Mutating a minibinder against a Leptospiraceae anti-sigma factor antagonist

The target is an anti-sigma factor antagonist from a Leptospiraceae bacterium, possibly a single domain of the full protein. Its binding site is a set of helices and neighboring loops, with exposed hydrophobic side chains and several charged ones around the edge.

Target sequence: MSDSSLSIQKQESGGVTIVKVAGKLDAKTAPGLNNELKGLIAVGKVKLVIDMSGVSYIASAGVGTLKANLVAAKKASGDLRLAGLTSEVRDVLDVLGFTKLFVVTPSVADAMNGL

Starting binder, 78 residues: SLSEEEIIREVAEEFEVAMDIMEEADDDDDDDDDDEDDEFYFQLVLMEIYLQRRRYGISEGLAERLLEMAKEIFRRRR

In silico complex, binder last:
Amino acid sequence: MSDSSLSIQKQESGGVTIVKVAGKLDAKTAPGLNNELKGLIAVGKVKLVIDMSGVSYIASAGVGTLKANLVAAKKASGDLRLAGLTSEVRDVLDVLGFTKLFVVTPSVADAMNGL
Amino acid sequence: SLSEEEIIREVAEEFEVAMDIMEEADDDDDDDDDDEDDEFYFQLVLMEIYLQRRRYGISEGLAERLLEMAKEIFRRRR
């Protein structure tokens, strides 16, 4: 239900910042992820891969967070890519066309190619 | 096991938070994208209705209430 928690772990690799997210990405948790991503972009870390392999659920606030930070990263000549979507999350995003906004890859390594 | 009122409140929170995040990110000089913003917000509304249908099997009447609530939030925040 709305017993939401989210873990966020950050790692640097080859000029790319990998943000591993696990849990539910919704109104209760999205602000925390937004603050982390904004903070990264503010200090010039604009090549972002969001490892979504631990994300079991996404709602509007989550999509809004990803979109807002994609725009910000691109304005700074970077990108924000999604890796490892679970089937549940992928299905939701596909149905409404949200996957078209992002580079979506099966793995973090794939998302890092070309960043 | 959620009442209709609880579903409405949960969806309203999702939409309000989504709007807060996107409005915070939208700097003061980028107003020429209004049609794209409206389309994206509408897609978020459809996403929430889709999620509630999938999770709870909500009625068409409740789906209409959610749509009207989302429109009111958007109108109020413009």
């Amino acid at each position: 239900m709305s017993d939401s928690s989210l873990s966020i772990q950050k790692q640097e690799s080859g000029g790319v910042t990998i943000v591993k997210v696990a849990g539910k990405l919704d109104a209760k948790t999205a602000p925390g992820l937004n603050n982390e991503l904004k903070g990264l972009i503010a200090v010039g870390k604009v090549k972002l891969v969001i490892d979504m392999s631990g994300v079991s659920y996404i709602a509007s606030a989550g999509v809004g967070t990803l979109k807002a930070n994609l725009v910000a990263a691109k304005k700074a000549s970077g990108d924000l890519r999604l890796a490892g979507l679970t089937s549940e999350v992928r299905d939701v995003l596909d149905v409404l066309g949200f996957t078209k906004l992002f580079v979506v890859t099966p793995s973090v390594a794939d998302a890092m190619n070309g960043l | 096991s959620l009442s209709e009122e609880e579903i409405i409140r949960e969806v309203a929170e999702e939409f309000e938070v989504a709007m807060d995040i996107m409005e915070e990110a939208d700097d003061d000089d980028d107003d020429d994208d209004d049609d794209e913003d409206d389309e994206f917000y509408f897609q978020l509304v459809l996403m929430e209705i889709y999620l509630q249908r999938r999770r709870y099997g909500i009625s068409e009447g409740l789906a209409e209430r959610l749509l009207e609530m989302a429109k009111e939030i958007f109108r109020r925040r413009r």

The binder's first helix lies along target A27, P31 and A61, while its second covers target V63, V92, L96 and F98. Target S60 meets both. All structures and binding effects here are computed, and none is measured. Each step mutates the working design, meaning the best one so far.

Step 1 changes L to Y at position 51, where the binder's leucine rests against target Y57, A59 and V92. Binding is expected to fall sharply relative to the starting design, so the leucine stays. The tyrosine trades target A59 for I58, while binder E14 loses its hydrogen bond to the target S60 backbone and binder R54 its salt bridge to target E88. The larger ring probably fits poorly and shifts its neighbors.

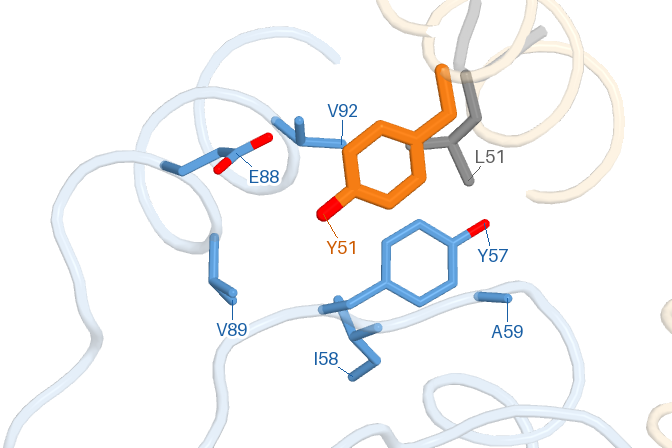
L to Y at position 51 near target Y57, I58, A59 and V92, with the old side chain gray, the new one orange and target residues blue. These views use one predicted model apiece and draw its polar contacts as dashes; the text follows the consensus of the predictions, so the two can differ.

Step 2 changes E to N at position 14. The glutamate hydrogen-bonds to the backbone of target A27, S60 and A61, packs against A27 and A59, and sits close to the negatively charged D26. From what the model says, this likely enhances binding, and the variant becomes the working design. The asparagine still hydrogen-bonds with target A27 and S60 but no longer crowds D26. Relieving that charge repulsion plausibly outweighs the bonds given up, including one from binder L44 to target S60.

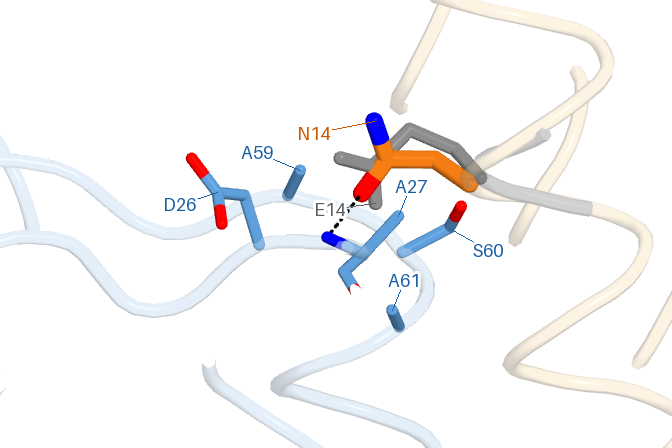
E to N at position 14, with target D26, A27, A59, S60 and A61.

Step 3 changes M to S at position 47. The methionine reaches across target A59, S60, V63, V92, L96 and F98. The predicted effect on binding is a large reduction, and the mutation is dropped. Serine touches only target L96, and binder F40 and L51 also lose some packing. A small polar side chain presumably leaves this hydrophobic patch unfilled.

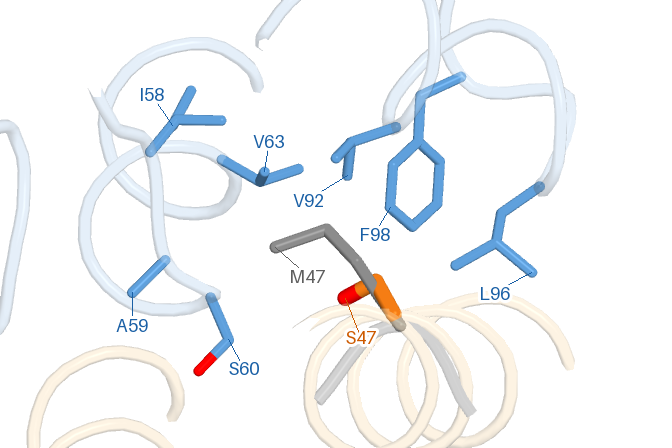
M to S at position 47, with target V63, V92, L96 and F98.

Step 4 changes D to E at position 28, a binder loop residue with no lasting target contact. With this mutation, binding is likely to be comparable, so it is not adopted. The glutamate makes no stable contact either, and it keeps the same charge.

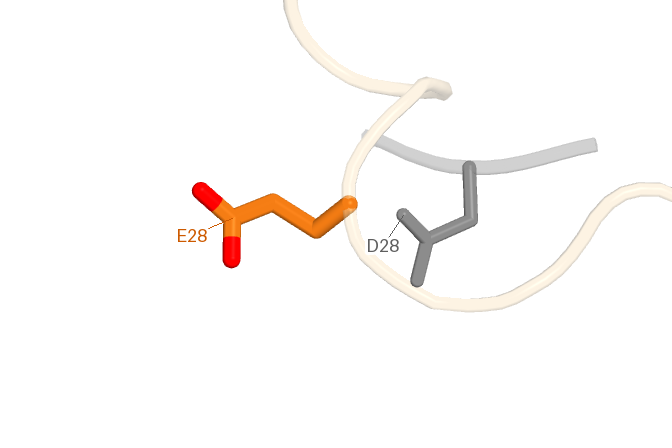
D to E at position 28, with no target residue near enough to draw.

Step 5 changes F to E at position 40, L to I at 44 and M to Q at 47. All three original residues pack against target V63 and F98, with binder F40 also reaching target K67. Binding is expected to decrease greatly, and the set is discarded. Binder E40 and I44 fall out of steady contact, Q47 only grazes target L96, and binder Q43, L46 and Y50 lose packing too. Stripping hydrophobic cover from the patch is the likely cause, though the blame cannot be divided among the mutations.

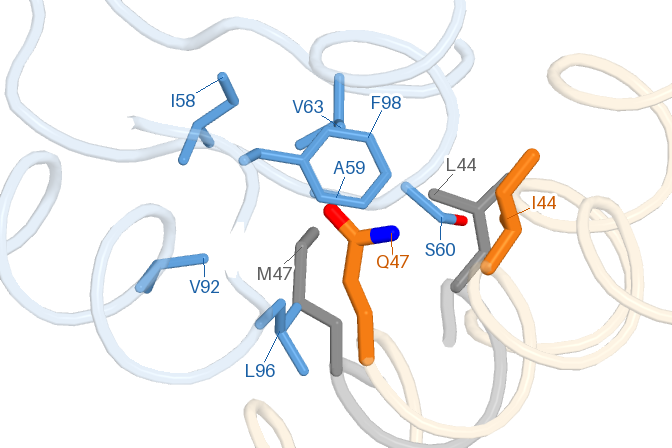
M to Q at position 47 and L to I at 44, with target S60, V63, L96 and F98.

Step 6 changes M to L at position 47, again replacing the methionine that spans the patch around target V63, L96 and F98. The model suggests essentially no effect on binding, so the working design keeps methionine. Leucine contacts only target V63 and F98, and binder F40 slips off V63. Set beside serine, this suggests that hydrophobic bulk against V63 and F98 matters more than methionine's full reach.

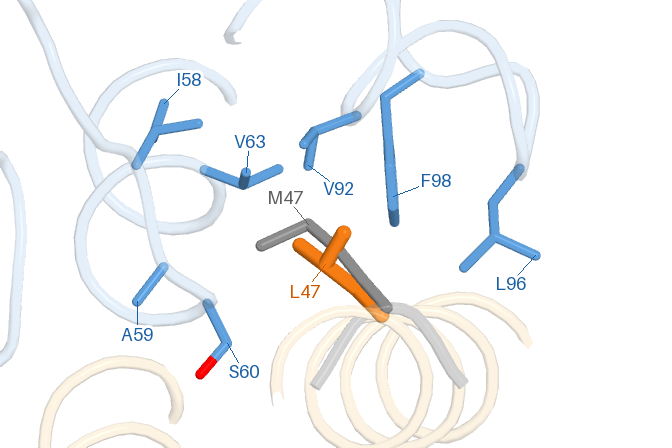
M to L at position 47, with target V63, V92, L96 and F98.

Step 7 changes E to R at position 10, D to G at 31 and L to F at 67. Binder E10 brushes target Y57, and the other two have no regular target contact. Predicted binding is comparable to the working design's, and none is kept. The arginine merely skims target M1, and the other new residues stay off the interface. A salt bridge appears between binder R54 and target D91, with no evident benefit.

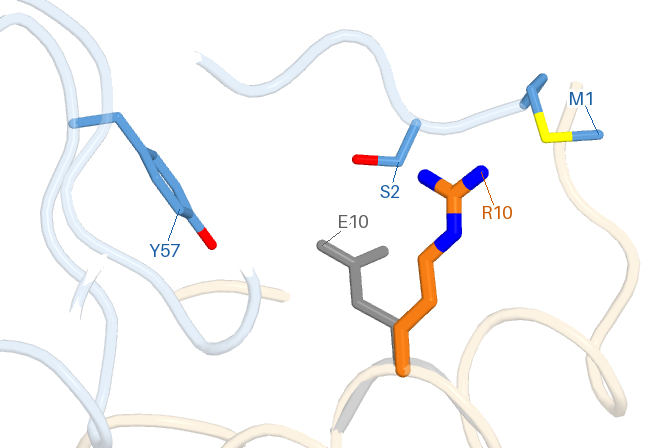
E to R at position 10, with target M1, S2 and Y57.

Step 8 changes Q to L at position 43. The glutamine hydrogen-bonds to the backbone of target L96 and leans on F98. Binding is likely to be about the same, so glutamine stays. Leucine keeps the F98 contact but cannot make the hydrogen bond, which seems either dispensable or offset by more hydrophobic packing.

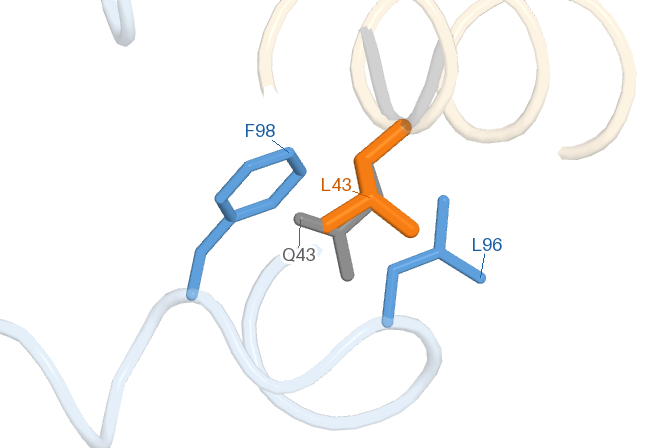
Q to L at position 43, with target L96 and F98.

Step 9 changes E to N at position 48. This glutamate packs against target S60 and hydrogen-bonds to both its side chain and its backbone. Binding is expected to drop steeply, and the mutation is rejected. Asparagine keeps only the side-chain bond. Binder N14 loses target A59 and binder L46 loses target L96, although the bridge from binder R54 to target D91 appears again. The shorter, neutral side chain probably cannot grip S60 as glutamate does.

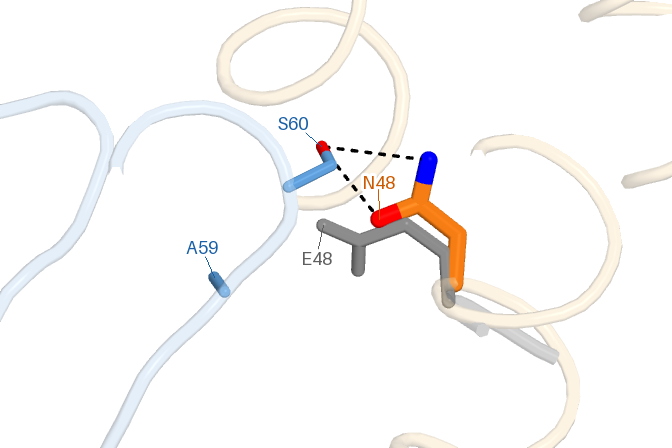
E to N at position 48, with target A59 and S60.

Step 10 changes E to R at position 10 alone, replacing the glutamate that lightly touches target Y57. According to the model, this likely leaves binding unchanged, and it is not kept. The arginine finds no steady partner. Binder R55 loses its hydrogen bond and packing with target Y57, so that pairing looks nonessential.

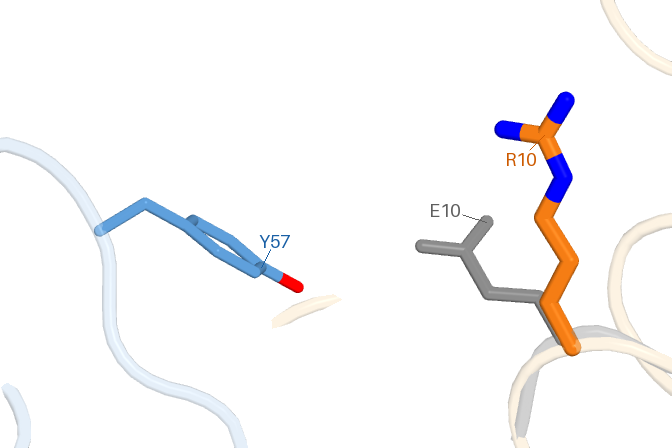
E to R at position 10, with target Y57.

Step 11 changes E to R at position 10, D to V at 29 and D to M at 32. Of the old residues, only binder E10 approaches the target, at Y57. The computed effect on binding is negligible, and the working design stands. None of the new side chains settles on the target, and binder R55 again lets go of target Y57. These peripheral negative charges apparently contribute little.

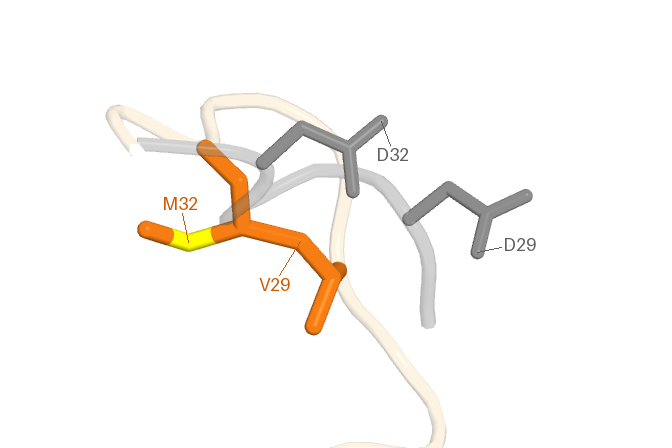
D to V at position 29 and D to M at 32, with no target residue in drawing range.

Step 12 changes M to K at position 22, D to P at 27 and L to A at 44. Binder M22 packs against target G64, K67 and A68, binder D27 grazes target K75, and binder L44 covers target S60, V63 and F98. Binding is likely to be poorer, so the set is dropped. The lysine and proline make no lasting contact, and the alanine only brushes target S60. Binder F40 shifts from target V63 to G64. Lost hydrophobic packing at 22, 44 or both is a reasonable explanation.

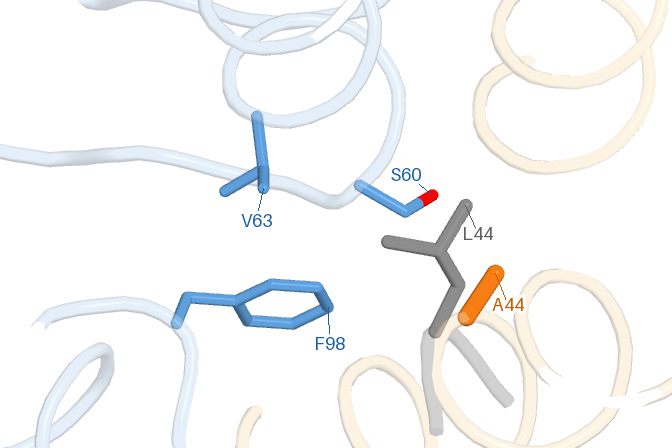
L to A at position 44, with target S60, V63 and F98.

Step 13 changes N to Y at position 14, E to Q at 24 and E to A at 48. Binder N14 hydrogen-bonds with target A27 and S60, binder E24 forms a salt bridge with target K38, and binder E48 holds target S60. Binding is expected to decrease severely, and nothing is carried forward. The model cannot place this binder reliably, so there are no new contacts to interpret. Losing the glutamate at 48 is a suspect given step 9, but the bulky tyrosine or the neutralized charge at 24 could also contribute.

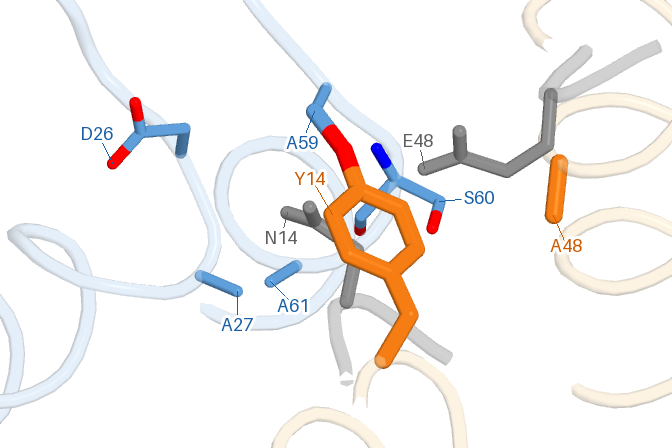
N to Y at position 14 and E to A at 48, with target D26, A27, S60 and A61.

Step 14 changes D to G at position 31 alone, where the binder's aspartate has no stable target contact. The model indicates that binding likely stays level, so aspartate remains. Glycine makes no contact either, consistent with a position outside the interface.

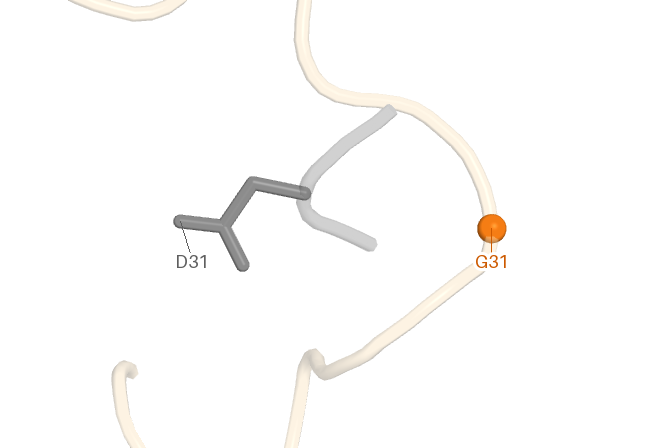
D to G at position 31, with the old binder overlaid on the new pose and no target residue close enough to show.

Step 15 changes A to S at position 18, L to K at 44 and R to H at 55. Binder A18 sits against target S60, binder L44 against target S60, V63 and F98, and binder R55 hydrogen-bonds to target Y57. Predicted binding is much reduced, and the set is discarded. The serine adds a hydrogen bond to the target S60 backbone, the histidine keeps only packing on target Y57, and the lysine disengages. Binder F40, L46 and M47 lose contacts as well. A charge facing the hydrophobic patch is the likeliest problem, though it is not tested alone.

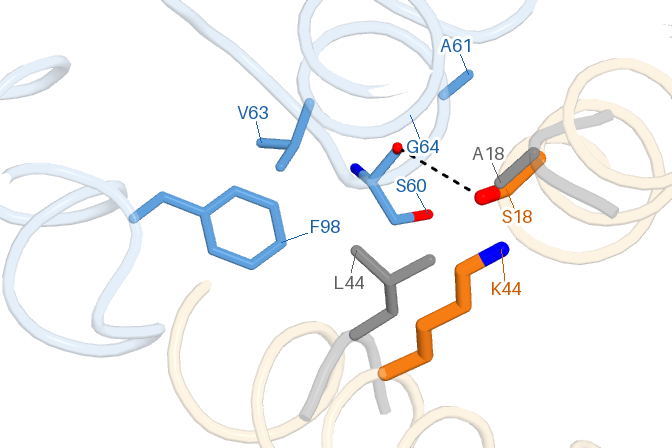
L to K at position 44 and A to S at 18, with target S60, A61, V63 and F98.

Step 16 changes F to L at position 15, D to M at 32 and M to L at 47. Binder F15 just reaches target S60, binder D32 has no steady contact, and binder M47 spans the hydrophobic patch. With these mutations, binding is likely to be better, and all three enter the working design. Binder L15 still only grazes target S60, M32 stays clear, and L47 packs against target V63 and F98. Binder R54 gains packing on target V92, while binder N14 loses target A59 and S60, and binder M22 loses target G64. The contacts do not explain the gain. Leucine at 47 is neutral by itself, and neither other mutation is isolated, so the credit belongs to the combination.

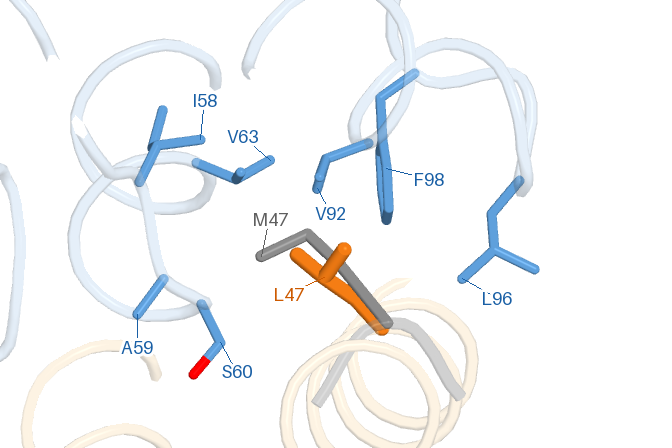
M to L at position 47, with target V63, V92, L96 and F98.

The step 16 design is the best overall, carrying N14, L15, M32 and L47. Its modelled interface is confident, and its predicted binding is far better than the starting binder's.

Final sequence: SLSEEEIIREVAENLEVAMDIMEEADDDDDDMDDDEDDEFYFQLVLLEIYLQRRRYGISEGLAERLLEMAKEIFRRRR

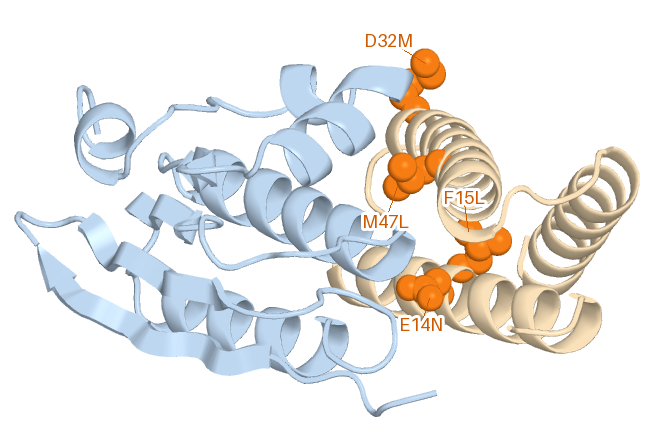
The whole final complex, with the target pale blue, the binder pale orange and side chains that differ from the start as orange spheres.

For this target, the predictions favor hydrophobic side chains from the binder's second helix over target V63 and F98. That means methionine or leucine at 47, flanked by F40 and L44, although the evidence for those two comes only from combined mutations. Binder position 51 prefers leucine to tyrosine against target Y57, A59 and V92. The key polar anchor appears to be binder E48, bonded to the side chain and backbone of target S60.

On the first helix, the predictions favor a small neutral polar residue such as asparagine at 14, beside target D26. Binder V17 and I21 supply packing, and binder E13 and E24 pair with target K28 and K38, though none of these is tested alone. Binder positions 10, 28, 29, 31, 43 and 67 tolerate the substitutions tried. The things to avoid are small, polar or charged residues over the hydrophobic patch, a bulky ring at 51, a shorter neutral side chain at 48, and a negative charge next to target D26.